Designing a minibinder against a bacterial histidine kinase

The target was a bacterial histidine kinase, possibly a single domain of it: MAFDDLKAELALLINQMENQPEDRHELYLQIRERLNEMRAFGMPLPEDLVKFEEELEAQFKAEEKAAKK

The starting design was a minibinder of 76 residues: PSEEEKEKELIKEEAKSIVRRKLGDVAPKNIVNSLINYIDSDSGMSLPELIALIIVIVFLVVRLDFYRKIVIKENN

Predicted complex (target, then binder):
Amino acid sequence: MAFDDLKAELALLINQMENQPEDRHELYLQIRERLNEMRAFGMPLPEDLVKFEEELEAQFKAEEKAAKK
Amino acid sequence: PSEEEKEKELIKEEAKSIVRRKLGDVAPKNIVNSLINYIDSDSGMSLPELIALIIVIVFLVVRLDFYRKIVIKENN
Repeated sequence: MAFDDLKAELALLINQMENQPEDRHELYLQIRERLNEMRAFGMPLPEDLVKFEEELEAQFKAEEKAAKK
Repeated sequence: PSEEEKEKELIKEEAKSIVRRKLGDVAPKNIVNSLINYIDSDSGMSLPELIALIIVIVFLVVRLDFYRKIVIKENN
């Protein structure tokens, strides 16, 4: 059944992502890339999600600035 | 209901369950609800198109969850 195969693929994907050590900058870039892929499906992104992306960018820039001393 | 429609419903429910589990503690509730509504707003997508979209959403959700947990941990 195709649904059981999908669940297994999702579980592997989630497990792989949770096992990767992460640079916060890389995580932000990956989040942006996934949002762009969602836009490519031709459905507009929820406005709340777009605002959230903007907040993440601001947080990242603030954190990067604070880390540089 | 056709076999395809049954599979679409199962896939949508699993995706929404993942969104709730992964983001429910770490993201604003309006973000969680917006993603759930986005998944339910299937605009005539074929089954393969829906599957591809769900994979992208799950990937996004797991990355958001991980980013938020790192930020919360460092603020403590």

The structures and binding effects described here, however plausible, were computed rather than measured.

Step 1. I57L replaced an isoleucine in the binder's third helix that rested against target M38. The variant ranked far worse, and the start remained the working design. It could not be placed reliably on the target, so no contacts explained the loss. Leucine and isoleucine differ only in branching, which suggested that shape mattered here.

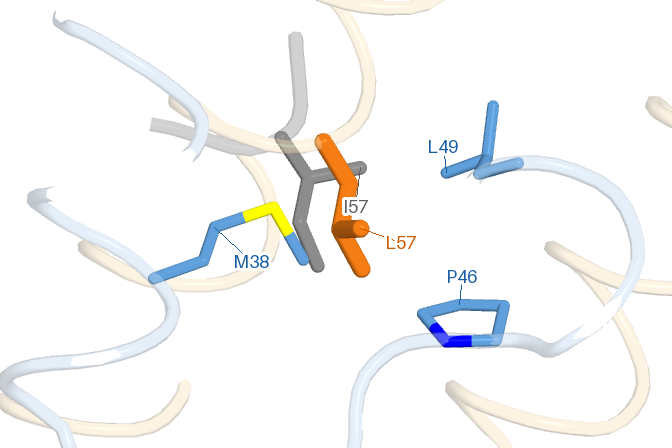
I57L, with the old side chain in gray, the new one in orange, and target M38, P46 and L49 in blue. The close-ups each come from a single predicted structure, whose polar contacts are dashed; the description keeps to bonds found in a majority of the models.

Step 2. F59Q put a polar amide in place of a helix 3 ring that touched target L13, M17 and R34. Predicted binding was much stronger, and this became the working design. Glutamine kept the same neighbors, while binder I18 reached target L10. A slimmer, polar side chain probably suited a site bordered by a charged arginine.

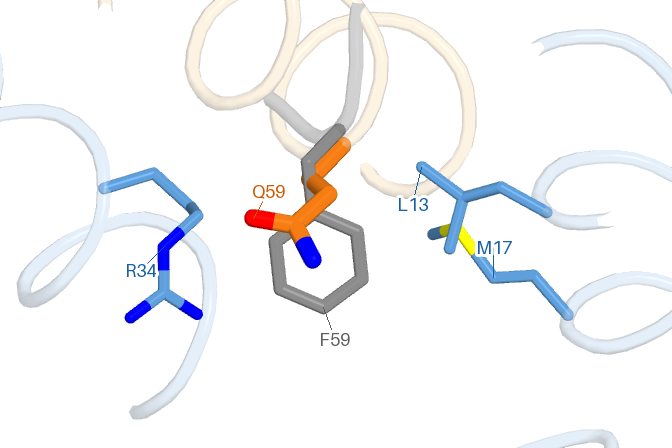
F59Q beside target L13, M17 and R34.

Step 3. V62M lengthened a helix 3 residue that sat against target I14 and M17. The ranking fell sharply, so valine stayed. No trustworthy model of the complex emerged, although one possibility was that methionine crowded a space sized for valine.

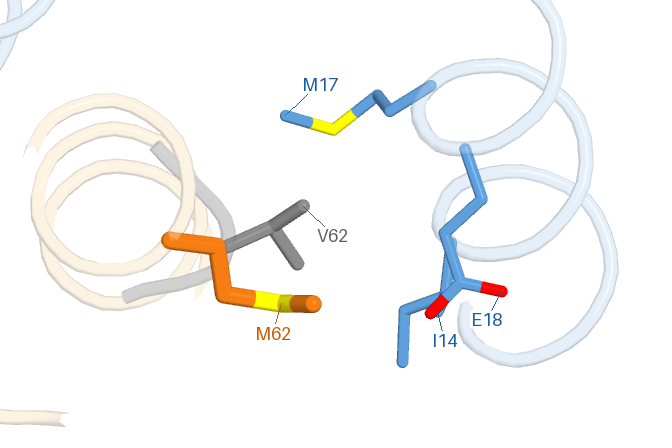
V62M laid onto the earlier design's pose, with target I14, M17 and E18.

Step 4. D42L/R63T changed a loop aspartate with no steady target contact and a helix 3 arginine. The arginine touched target M17, L27, Q30 and I31 and formed a salt bridge with E22, but lay near the target's positive R34. The pair ranked better and was carried forward. L42 met target M43 and T63 kept target L27 and I31, although binder Y38 and S43 left M43 and binder K22 lost its salt bridge to target E18. Either the new hydrophobic contact or relief of charge repulsion could have helped.

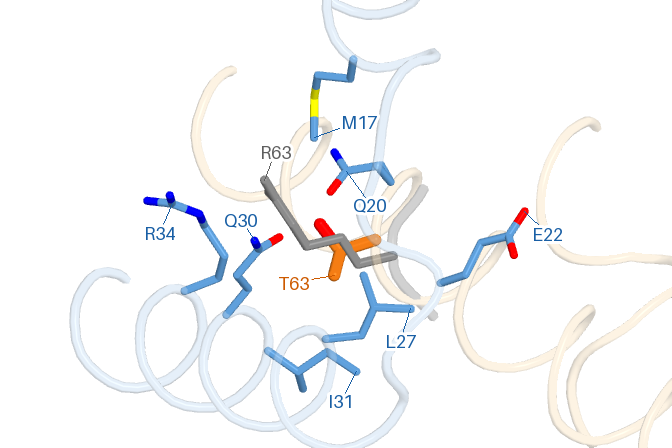
R63T among target M17, Q20, E22, L27, Q30, I31 and R34.

Step 5. F66K replaced a helix 3 ring lying against target M17, E18, Q20 and L27. It was predicted to boost binding and joined the working design. Lysine still touched target L27, hydrogen-bonded to the backbone of M17 and Q20, and formed a salt bridge with E22. Binder K22 also regained target E18. The acidic loop and available backbone oxygens here probably favored an amino group over a ring.

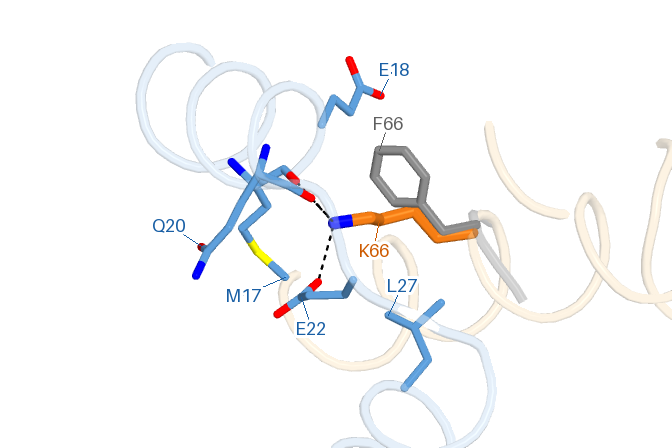
F66K with target M17, E18, Q20, E22 and L27.

Step 6. I11L/I31L/L64S altered each binder helix. I11 had touched target F3 and L6; binder I31, target D48, L49 and F52; and L64, target I31 and F52. Predicted binding was far weaker, and the set was dropped. With no dependable pose, the cause stayed uncertain. Serine's lack of hydrophobic bulk was a plausible contributor, but it was not tested alone.

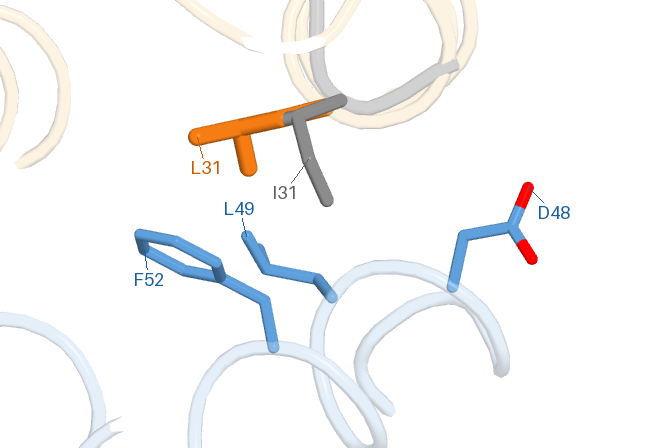
I31L laid onto the earlier design's pose, with target D48, L49 and F52.

Step 7. A52V enlarged a helix 3 alanine next to target F41. The ranking hardly moved, and alanine was retained. Valine met the same ring, while binder Y67 lost a hydrogen bond to target Q59. The extra methyl groups apparently fitted without adding anything useful.

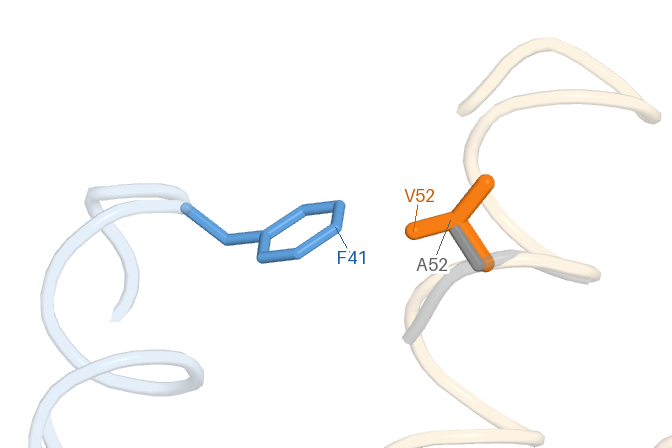
A52V beside target F41.

Step 8. K22Q removed the charge from the helix 1 lysine that paired with target E18. This was predicted to diminish binding, so lysine stayed. Glutamine only grazed target I14 and E18. A neutral amide cannot form a salt bridge, and that loss was the likely cost.

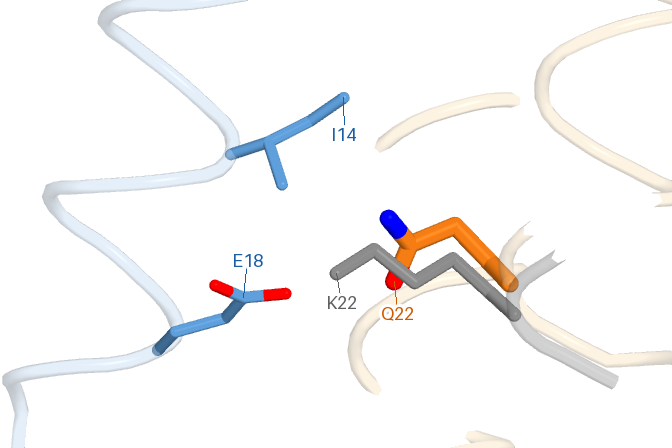
K22Q near target I14 and E18.

Step 9. E49L swapped out a helix 3 glutamate that only brushed target F41. Predicted binding was essentially unchanged, and the working design stood. Leucine settled against F41, and binder Y67 gained target F60 but lost its hydrogen bond to target Q59. Added hydrophobic contact at this edge seemed to bring little net benefit.

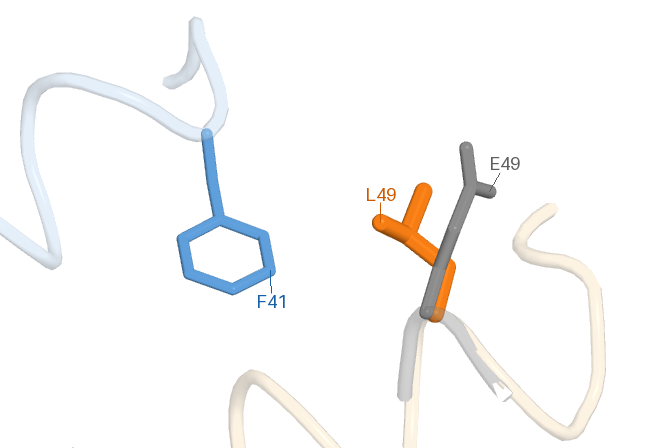
E49L beside target F41.

Step 10. I11V/E14Y/L60P changed two helix 1 residues, which between them covered target F3, L6 and K7, and a helix 3 leucine seated against target I31, R34 and L35. The combination ranked much worse and was discarded. V11 kept its partners and Y14 added target L10, but P60 held only target R34, and nearby binder residues lost contacts with target M38, F41 and M43. Proline, which disrupts helical hydrogen bonding, was the likeliest cause, though the replacements were not separated.

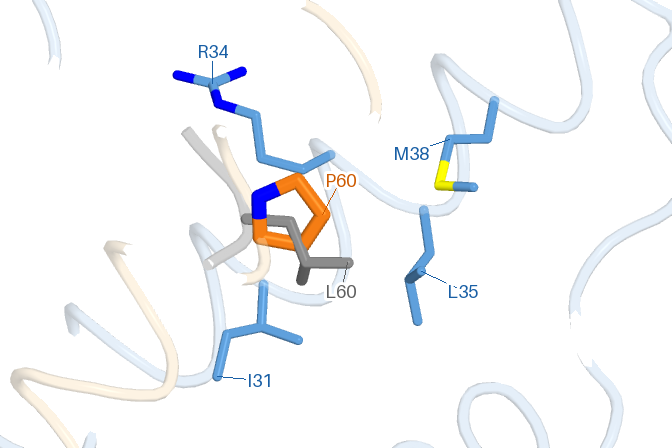
L60P with target I31, R34, L35 and M38.

Step 11. I70D introduced an acid late in helix 3, where isoleucine lay along target R24. Predicted binding weakened, and isoleucine was kept. Aspartate still touched R24 but formed no salt bridge, and binder Y67 gained a hydrogen bond to that arginine. The position probably favored nonpolar contact with the arginine's carbon chain over an opposite charge.

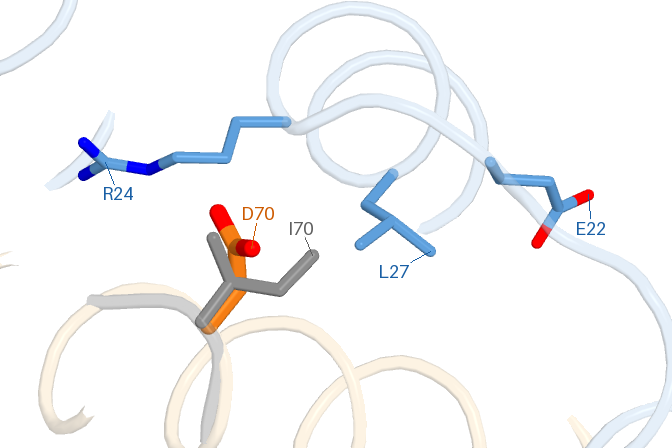
I70D near target E22, R24 and L27.

Step 12. I11L, this time alone, changed the helix 1 isoleucine touching target F3 and L6. It ranked about level with the working design and was not adopted. Leucine kept L6 but lost F3. This tolerance suggested that the drop in step 6 had come from the other replacements or from the combination.

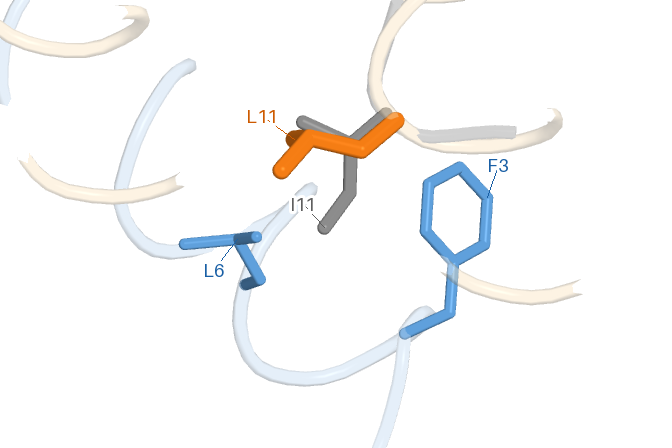
I11L beside target F3 and L6.

Step 13. E14D/I31M/I51L made a conservative replacement in each helix. E14 had touched target F3 and K7; binder I31, target D48, L49 and F52; and I51, target L6. The variant ranked worse and was set aside. The shorter D14 lost target K7 and M31 lost target D48, while L51 kept its partner. Either loss might have mattered, but neither was isolated.

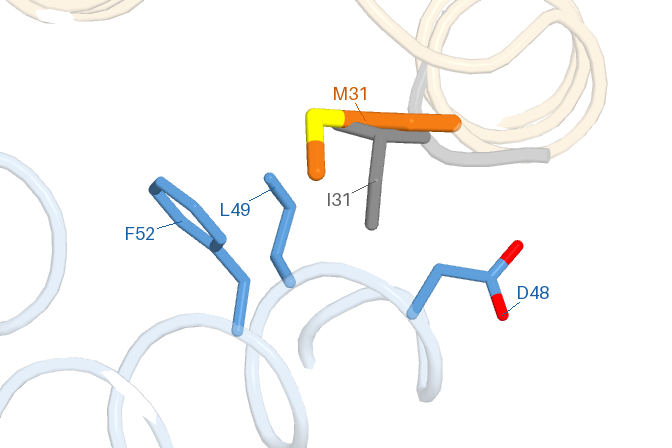
I31M with target D48, L49 and F52.

Step 14. E7Q/I31L/I70L replaced a helix 1 glutamate that touched target A2 and hydrogen-bonded to the backbone of F3, along with the isoleucines facing the target's D48, L49 and F52 patch and its R24. Predicted binding stayed about the same, and none was kept. Q7 barely reached the target's first residues, L31 lost target F52, and L70 spread across target D23, R24 and L27. Gains may have offset losses, or each change may have been minor.

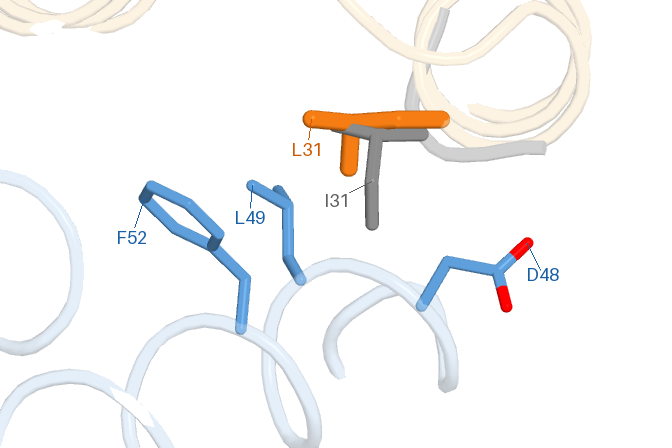
I31L beside target D48, L49 and F52.

Step 15. L10F/K66G changed a helix 1 leucine on target F3 and the lysine that engaged target M17, Q20, E22 and L27. Together they were predicted to diminish binding and were not retained. F10 still met F3, but glycine only skimmed L27, and a new backbone hydrogen bond linked binder V62 to target Q20. Losing the lysine's polar bonds, along with glycine's poor fit to helices, probably explained the result, although F10 could have contributed.

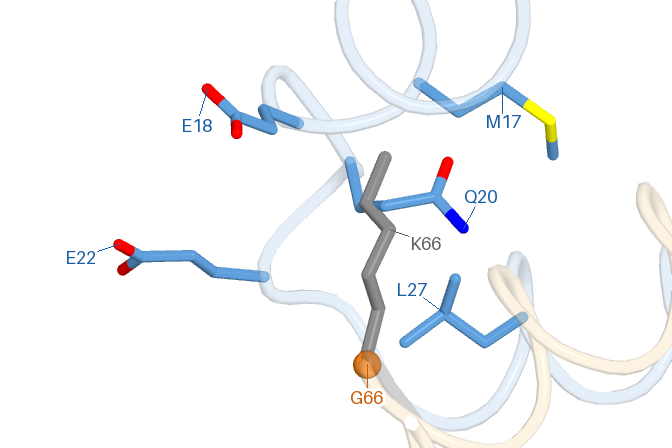
K66G with target M17, E18, Q20, E22 and L27.

Step 16. N30H replaced a helix 2 asparagine that made only glancing contact with target D48. The ranking was effectively unchanged, so asparagine stayed. Histidine lay against D48 and hydrogen-bonded to it. Such a bond may have gained little because water can satisfy the same groups.

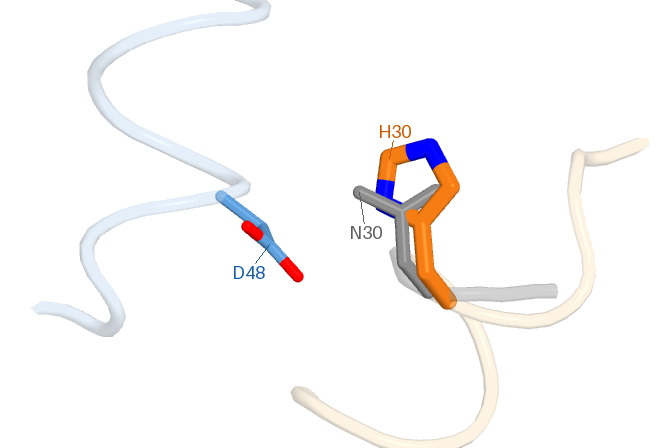
N30H beside target D48.

Step 17. Q59E put an acid in place of the binder glutamine that touched target L13, M17 and R34. Predicted binding was neither clearly stronger nor weaker, and glutamine remained. Glutamate kept those contacts and formed a salt bridge with R34, but also sat near target E37. Attraction and repulsion plausibly cancelled.

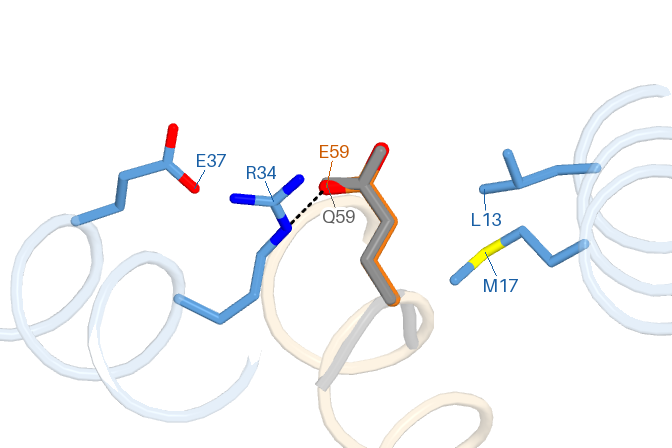
Q59E among target L13, M17, R34 and E37.

Step 18. L10R/V56I/L64I changed the helix 1 leucine on target F3 and two helix 3 residues, V56 on target R34 and E37 and L64 on target I31 and F52. The trio ranked better and became the working design. R10 and I64 kept their predecessors' partners, while I56 also reached target F41, which binder A52 no longer touched. Binder N30 gained a hydrogen bond to target D48, and Y67 met target F60. Fuller packing may have helped, but no single replacement could be credited.

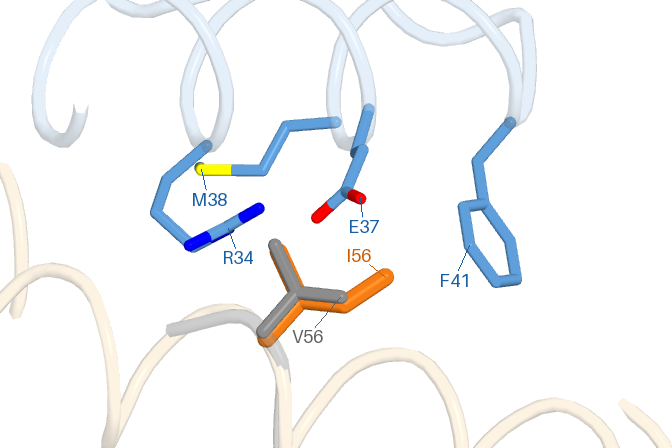
V56I with target R34, E37, M38 and F41.

Step 19. I31Y placed an aromatic ring in helix 2, where isoleucine contacted target D48, L49 and F52. Predicted binding was weaker, and isoleucine stayed. Tyrosine gained a hydrogen bond to target E55 but lost L49, probably a poor exchange for close hydrophobic packing.

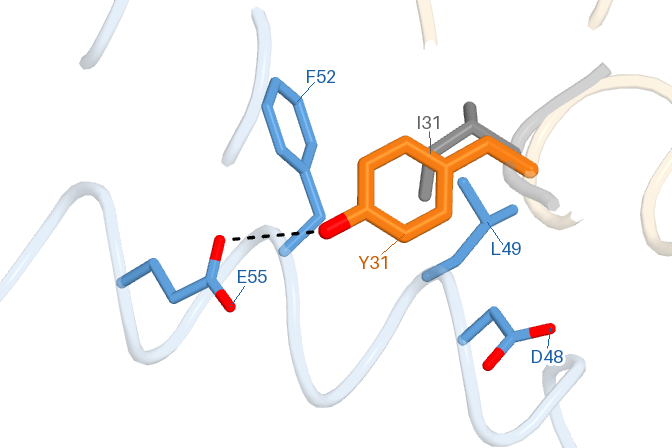
I31Y near target D48, L49, F52 and E55.

The best design overall came from step 18, carried L10R/D42L/V56I/F59Q/R63T/L64I/F66K, and ranked far better than the start: PSEEEKEKERIKEEAKSIVRRKLGDVAPKNIVNSLINYIDSLSGMSLPELIALIIIIVQLVVTIDKYRKIVIKENN

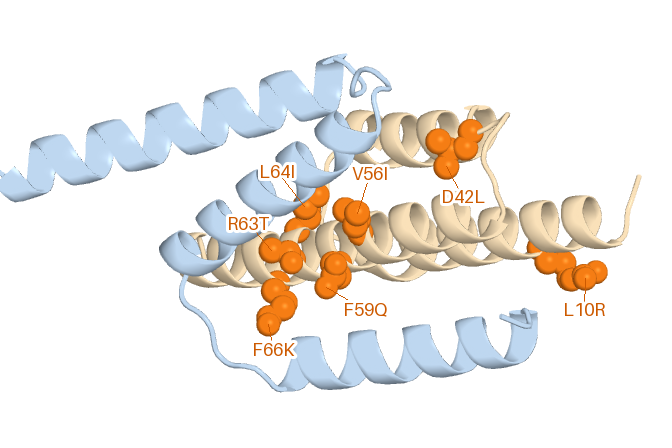
The final complex, with the target in pale blue, the binder in pale orange, and side chains that differ from the start as orange spheres.

The predictions favored a binder whose third helix laid hydrophobic side chains along the target: I57 on target M38, V62 on target I14 and M17, and L60, I64 and Y67 around target I31. Binder I11 and I31 supported this from the other helices, and both appeared to tolerate leucine, the latter only as part of a combination.

Around that core, the predictions favored glutamine or glutamate over phenylalanine at binder position 59, lysine at 22 for target E18, and lysine at 66 for target E22 and the nearby backbone. Binder position 70 did best with an aliphatic side chain against target R24. The binder's L42 and T63 were supported only as a pair, and its R10, I56 and I64 only as a trio.

The predictions argued against changing the branching at binder position 57, lengthening 62, neutralizing 22, or placing tyrosine at 31 or aspartate at 70. Proline at 60, serine at 64 and glycine at 66 also looked unfavorable, though each was seen only alongside other replacements.